An isoleucine near the N terminus of dynein light chain marks the spot where a loose opening loop becomes a strand. Its greasy side chain lies close to a leucine from a neighbouring helix, and this corner of the protein is the target for a designed nanobody.

Target sequence: MSLRKIIIKHLDMSQEMQKDALDIASQALDKFCIEKHIAAYIKKEFDKKYGPFWHCVVGRNFGSCVTHKANHFIYFYLSQIAILLFKAD

Starting nanobody: QVQLQESGGGLVQAGGSLRLSCAASGTISGADQFGWYRQAPGKEREFVATITRAGLTLYADSVKGRFTISRDNAKNTVYLQMNSLKPEDTAVYYCAVSLEDDDDKTYWGQGTQVTVSS

A model of the two together, with the target as the first chain:
Amino acid sequence: MSLRKIIIKHLDMSQEMQKDALDIASQALDKFCIEKHIAAYIKKEFDKKYGPFWHCVVGRNFGSCVTHKANHFIYFYLSQIAILLFKAD
Amino acid sequence: QVQLQESGGGLVQAGGSLRLSCAASGTISGADQFGWYRQAPGKEREFVATITRAGLTLYADSVKGRFTISRDNAKNTVYLQMNSLKPEDTAVYYCAVSLEDDDDKTYWGQGTQVTVSS
Repeated sequence: MSLRKIIIKHLDMSQEMQKDALDIASQALDKFCIEKHIAAYIKKEFDKKYGPFWHCVVGRNFGSCVTHKANHFIYFYLSQIAILLFKAD
Repeated sequence: QVQLQESGGGLVQAGGSLRLSCAASGTISGADQFGWYRQAPGKEREFVATITRAGLTLYADSVKGRFTISRDNAKNTVYLQMNSLKPEDTAVYYCAVSLEDDDDKTYWGQGTQVTVSS
């Protein structure tokens, strides 16, 4: 068992949204083991709180290249799982 | 080698409070992130709270609003203030730490018993 380690790689997001992203991701890890279910939970909770249309990718080893709306992007690791959460336009 | 010493556990009535402490010592390059976990008899060890060097905190939903994690970086010590305790909080509480120069390695304490009577 390892610590629920937080590593923020890239951030363009308010401090409130950042805190929510981390809190909701932590909840998702408690509820789900399958990466697409984790991603769906995070996306749906963000859509509820901040409006549609958020996108979320969850995995251990992936590359990404996305264009995002200003102030609507976070890429972080939680428990060695990579989480990409953003809003495009 | 890193050594963790938990203290502050004990027996308390429901609705009561306890403050756990955990001091990190030994060969330390610098504590990056501390955490608290707990394990009730017959259950898996579960996440309680964590705090980064910068002070960013996360809590399990079951303790949010009742428990507060804090740290003293000068003393390499982490604290868990536990308020409004419930019998469901009864468990062995474990301190954990990761170091700045080794993101993959977690060091664990021996645990301190917390028992909440109804």

Both chains are numbered sequentially, with no antibody numbering scheme. Every structure and binding effect described here is a computed prediction, not a measurement.

That isoleucine is the target's Ile6. At the start, the binder's CDR2 loop covers it and the helix residue Leu22, while CDR1, CDR3 and the framework meet the target's opening stretch, from Met1 onward. Each round makes substitutions in the parent sequence, the best binder so far.

## Round 1: All three loops

D32F, L56W and T106P together are predicted to be very harmful. In the parent sequence, Asp32 forms a salt bridge with target Lys5, Leu56 rests against target Ile6 and Leu22, and Thr106 hydrogen-bonds to the backbone of target Leu3. Phenylalanine has no charge, tryptophan is bulky and proline cannot donate a hydrogen bond. Any of these could matter, but the variant has no reliable placement to inspect.

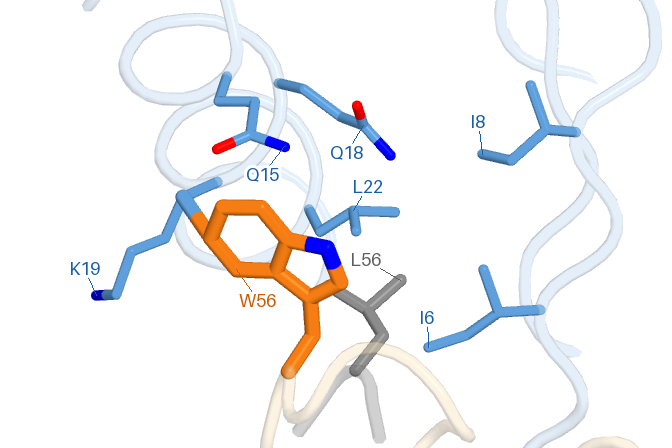
L56W near target Ile6 and Leu22, with the old side chain in gray, the new one in orange and target residues in blue. Dashes in these pictures mark polar contacts in a single prediction; the text counts only contacts that most of the models share.

## Round 2: CDR1 and CDR2

With D32Y, R53I and L56I, computed binding goes up. Tyr32 gives up the salt bridge, position 53 makes no lasting contact before or after, and Ile56 only grazes the patch around target Ile6 and Leu22.

The gain may come from the interface resettling. Binder Thr50 now meets target Ile6, Leu58 reaches target Arg4 and Ser98 touches target Leu3, although Gln33 and Leu58 lose some other contacts. No single substitution can take the credit, and all three enter the parent sequence.

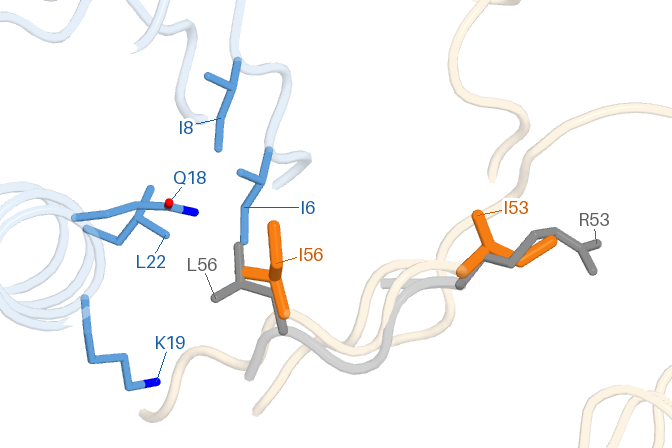
L56I and R53I, with target Ile6, Ile8, Gln18 and Leu22.

## Round 3: Two aromatic rings

T57Y and A96W send computed binding sharply down. Binder Thr57 has no stable contact in the current parent sequence, and Ala96 just brushes target Leu3. There may be too little room for these rings, though the variant cannot be placed well enough to tell.

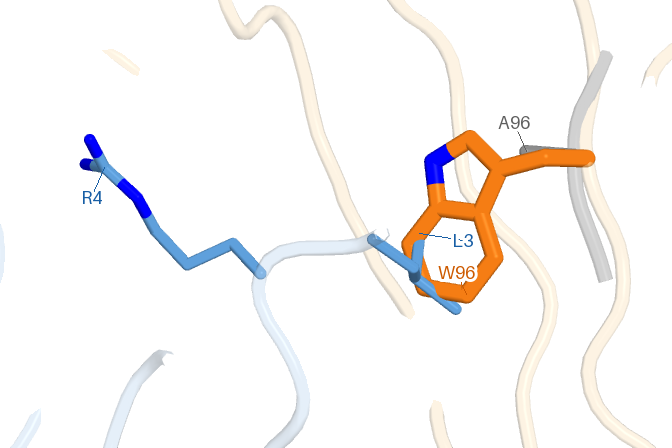
A96W beside target Leu3 and Arg4, with the variant laid onto the parent's pose.

## Round 4: CDR2 and CDR3

The combination of L58H, L99F and T106S is predicted to do serious harm. Binder Leu58 normally nestles among target Arg4, Ile6, Leu22, Ser26 and Leu78, while Leu99 and Thr106 hydrogen-bond to the target's opening loop. No convincing complex emerges. Polar histidine may suit the largely hydrophobic hollow poorly, but its effect is not isolated.

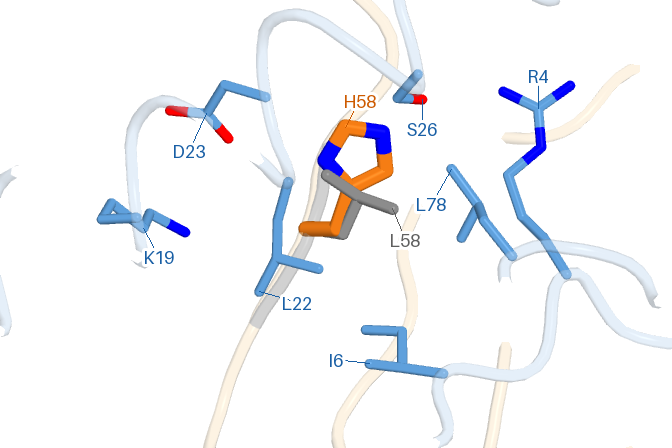
L58H overlaid on the parent's pose, among target Ile6, Leu22, Ser26 and Leu78.

## Round 5: A charge at position 98

On its own, S98E lowers computed binding greatly. Binder Ser98 touches target Leu3 and hydrogen-bonds to target Lys5. Glutamate keeps the first contact but loses the second, and binder Thr106 loses its bond to the Leu3 backbone. An acid near a lysine looks attractive, yet the longer side chain seems to upset the local geometry.

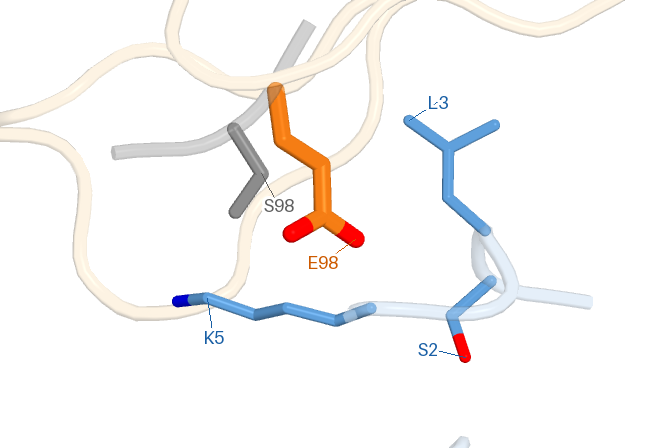
S98E with target Ser2, Leu3 and Lys5.

## Round 6: Close chemical relatives

F34Y, T50S and L58I are predicted to be strongly harmful as a set. Binder position 34 still skims target Leu3, and position 50 trades contact with target Ile6 for a hydrogen bond to the backbone of target Arg4. Ile58 keeps target Arg4, Ile6 and Leu22 but no longer reaches Ser26 or Leu78. Looser packing around Ile6 is a plausible cause.

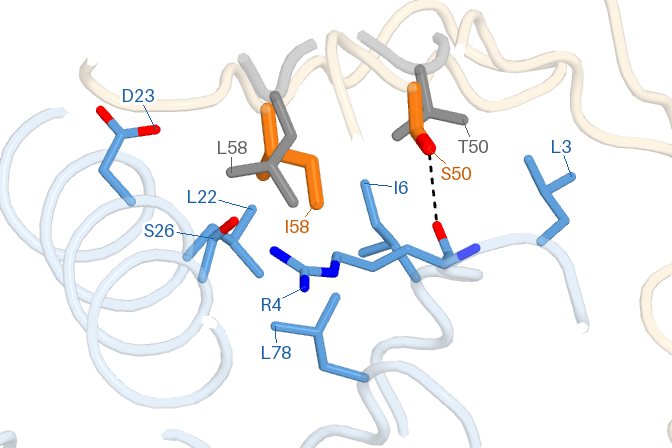
L58I and T50S with target Arg4, Ile6, Leu22, Ser26 and Leu78.

## Round 7: Threonine at position 58

Computed binding falls steeply with L58T alone, and the nanobody has no dependable position on the target. Threonine is shorter and more polar than leucine, so it probably cannot fill the space between target Ile6, Leu22 and Leu78.

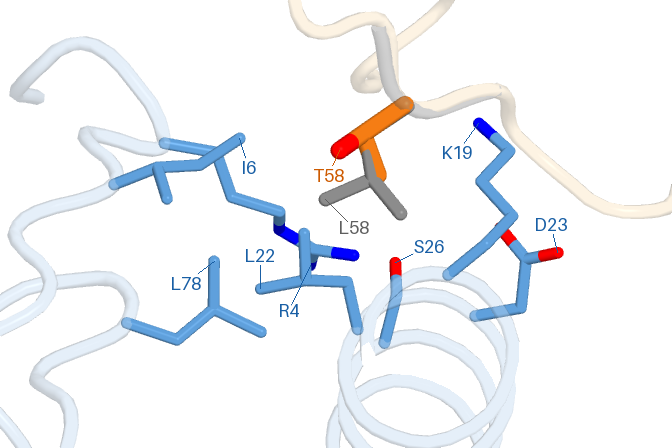
L58T superimposed on the parent's pose, near target Ile6, Leu22 and Leu78.

## Round 8: Lysine at position 58

L58K is predicted to be very harmful. Lysine has the length that threonine lacks, and target Asp23 is nearby, but again no trustworthy complex results. Pushing a charge into leucine's hydrophobic seat likely costs more than any salt bridge could repay.

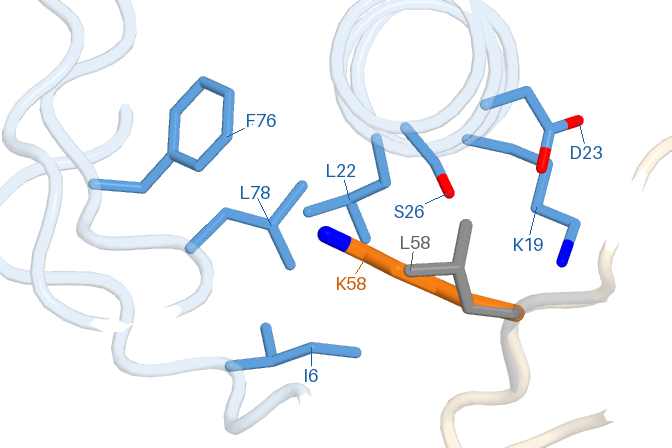
L58K laid onto the parent's pose, with target Ile6, Leu22, Asp23 and Leu78.

## Round 9: A proline and two hydroxyls

T50P, I56T and V97S bring a large drop in computed binding. In the parent sequence, Thr50 lies against target Ile6, with Ile56 at the rim of that patch and Val97 grazing target Leu3. The variant's placement is uncertain. Proline could distort the binder's strand, while the other substitutions remove hydrophobic surface.

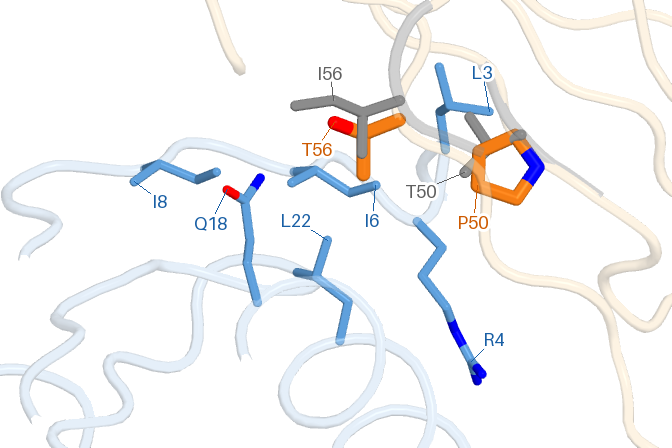
I56T and T50P overlaid on the parent's pose, near target Arg4, Ile6 and Leu22.

## Round 10: A longer acid

D101E is predicted to be helpful. This CDR3 substitution keeps the negative charge and adds a methylene group. Neither side chain holds a steady contact with the target, so the contacts do not explain the gain. Glu101 joins the parent sequence.

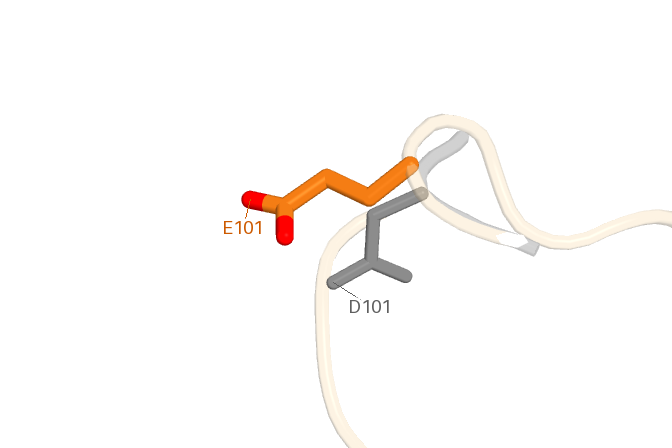
D101E, with no target residue close enough to be drawn.

## Round 11: Two charged positions in CDR3

Pairing E100S with K105R raises computed binding. Binder Glu100 leans on target Ile7, whereas Ser100 makes a backbone hydrogen bond to target Lys5. Position 105 has no persistent contact either way.

Elsewhere, binder Tyr32 now lies against target Lys5 and bonds to the Ile6 backbone, and Gln33 regains target Leu3, while the packing that Thr50, Leu58 and Ser98 gained in round 2 recedes. CDR3 may fit more closely along the target chain, though the two effects cannot be separated. Both substitutions are carried forward.

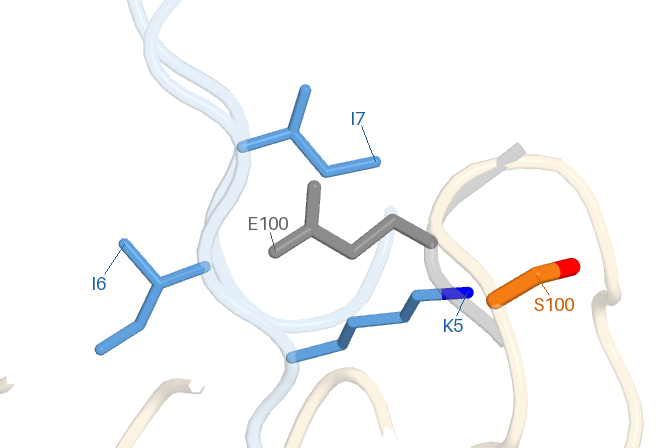
E100S with target Lys5, Ile6 and Ile7.

## Round 12: A ring at position 101

E101F takes computed binding far down. By now, binder Glu101 makes a backbone hydrogen bond to target Lys5 and touches target Ile7, and phenylalanine does both too. Binder Trp108 loses contact with target Ser2, but that hardly explains so large a fall.

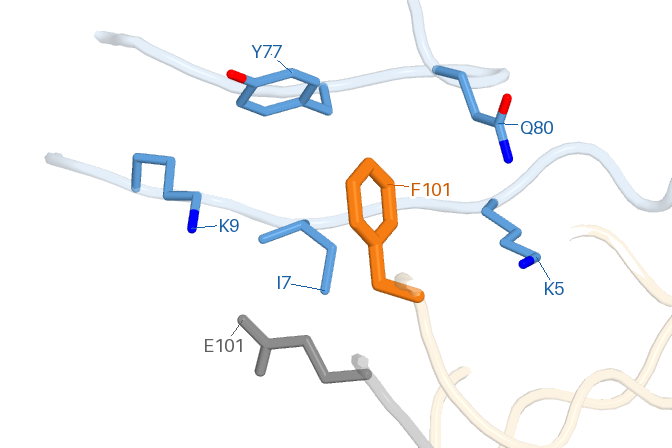
E101F with target Lys5, Ile7, Lys9, Tyr77 and Gln80.

## Round 13: Tyrosine at position 106

The prediction for T106Y is a heavy loss of binding. Binder Thr106 both touches target Leu3 and hydrogen-bonds to its backbone. Tyrosine manages only a glancing contact, and binder Trp108 slips away from target Ser2. The ring probably carries its hydroxyl too far out to replace threonine's.

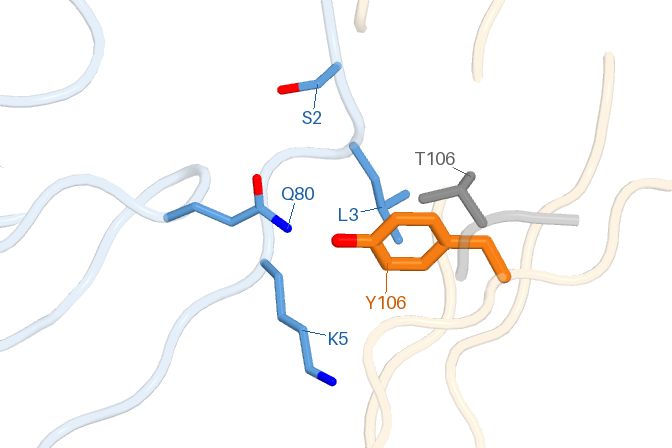
T106Y with target Ser2, Leu3, Lys5 and Gln80.

## Round 14: One substitution per loop

Together, Y32L, T50Y and T106I are predicted to be highly harmful. Leucine and isoleucine lack the hydroxyls of binder Tyr32 and Thr106, residues that bond to the target backbone at Ile6 and Leu3. Tyrosine also adds bulk where Thr50 lightly meets the same stretch. Without a credible bound structure, these remain possible explanations.

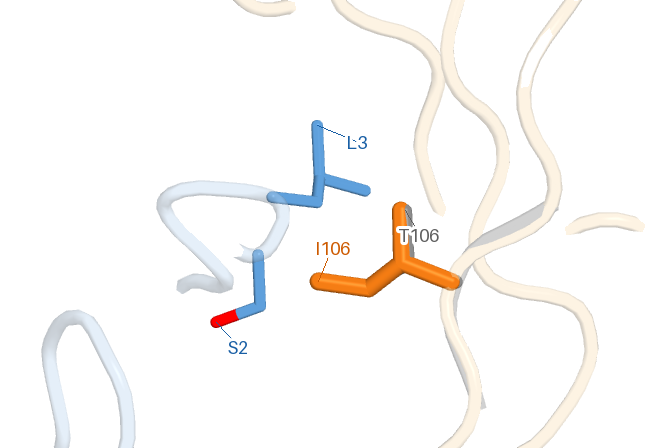
T106I superimposed on the parent's pose, beside target Ser2 and Leu3.

## Round 15: Neighbours in CDR3

With V97I and S98E, computed binding drops a long way. Binder position 97 loses its faint contact with target Leu3. Glu98 replaces serine's hydrogen bond to target Lys5 with a salt bridge, and binder Asp104 gains a bond to target Gln80. However, Thr106 and Trp108 lose packing against target Leu3 and Ser2. As in round 5, glutamate here coincides with a disturbed Thr106, which suggests that fit matters more than charge pairing.

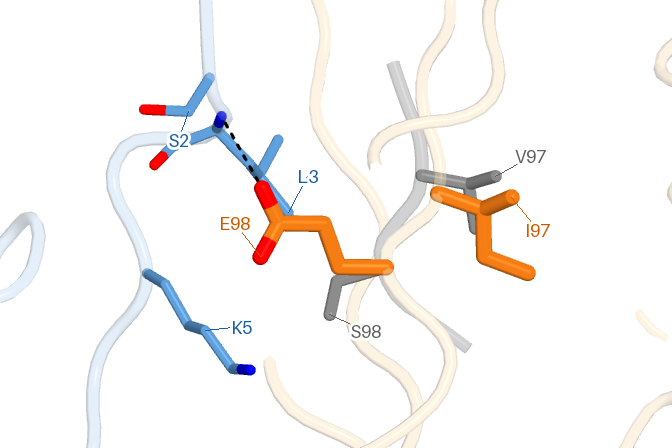
S98E and V97I with target Ser2, Leu3 and Lys5.

## Round 16: Positions 34 and 100

F34P plus S100T is predicted to be severely harmful. The binder loses Phe34's light touch on target Leu3, Ser100's bond to target Lys5 and Thr106's bond to the Leu3 backbone. New packing by binder Ile56 and Trp108 apparently does not compensate. Proline may disrupt the strand supporting CDR1, but threonine could contribute too.

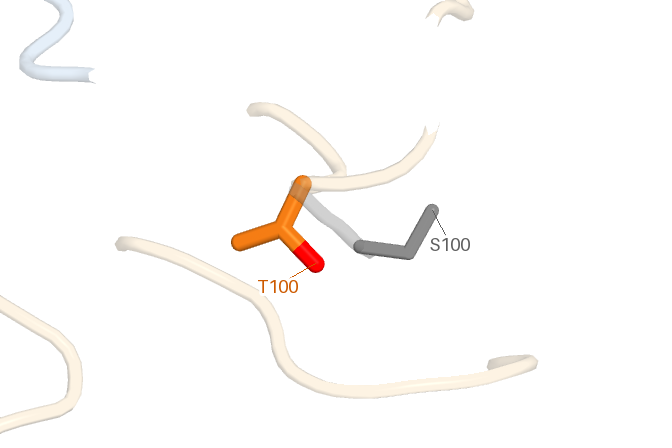
S100T with the old binder laid onto the new pose and no target residue close enough to be drawn.

## Round 17: Tryptophan at position 50

Computed binding plunges with T50W. Binder Thr50 only brushes target Leu3, Arg4 and Ile6, which might suggest a gap to fill. Tryptophan yields no well-defined complex, so any gap is probably too small for it.

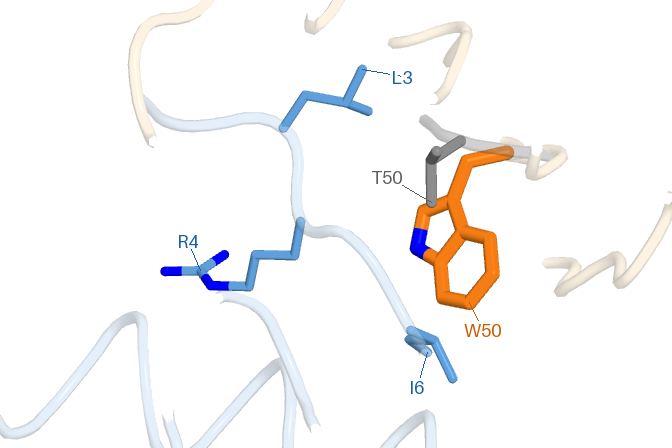
T50W with target Leu3, Arg4 and Ile6.

## Round 18: Rings in CDR2

T52Y and I56H are predicted to do great harm. Binder Thr52 sits against target Ile6, and Ile56 skims Ile6, Ile8, Gln18 and Leu22. The rings may crowd this patch, although the variant's position is too uncertain to show it.

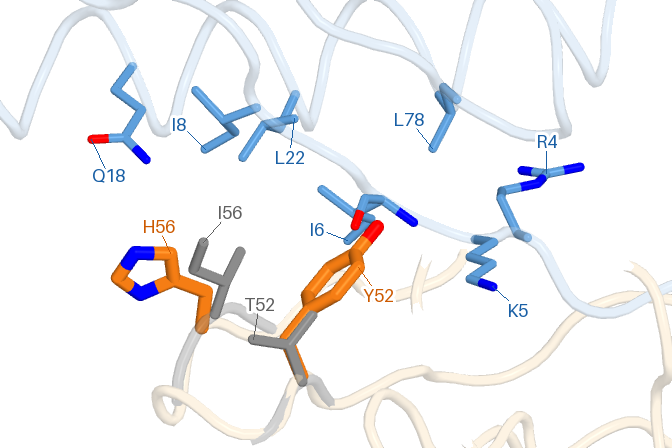
T52Y and I56H overlaid on the parent's pose, near target Ile6, Ile8, Gln18 and Leu22.

## What the target asks of a binder

The best design is the one from round 11. It carries D32Y, R53I, L56I, E100S, D101E and K105R, and its predicted binding is far better than that of the starting nanobody.

Final sequence: QVQLQESGGGLVQAGGSLRLSCAASGTISGAYQFGWYRQAPGKEREFVATITIAGITLYADSVKGRFTISRDNAKNTVYLQMNSLKPEDTAVYYCAVSLSEDDDRTYWGQGTQVTVSS

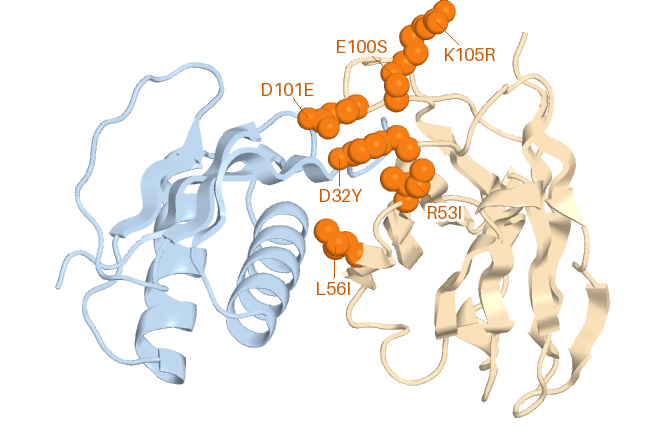
The final complex, with the target in pale blue, the binder in pale orange and side chains that differ from the start as orange spheres.

The predictions favor a binder that follows the target's opening stretch with hydrogen bonds. Binder Tyr32, Gln33, Tyr37 and Thr106 offer polar groups to the backbone between target Leu3 and Ile6, while framework Arg45 and Trp108 cover target Met1. Around target Lys5, the preferred arrangement is a small serine at binder position 98 and backbone bonds from Ser100, Glu101 and Asp103, with glutamate faring better than aspartate or phenylalanine at 101.

Over target Ile6 and Leu22, the predictions favor snug packing: leucine at binder position 58, supported by a compact Thr52. They argue against shorter, polar or charged replacements for that leucine, large rings at 50 or 106, and glutamate at 98. Added prolines and rings at 52 or 56 also look risky, though they appear only alongside other substitutions.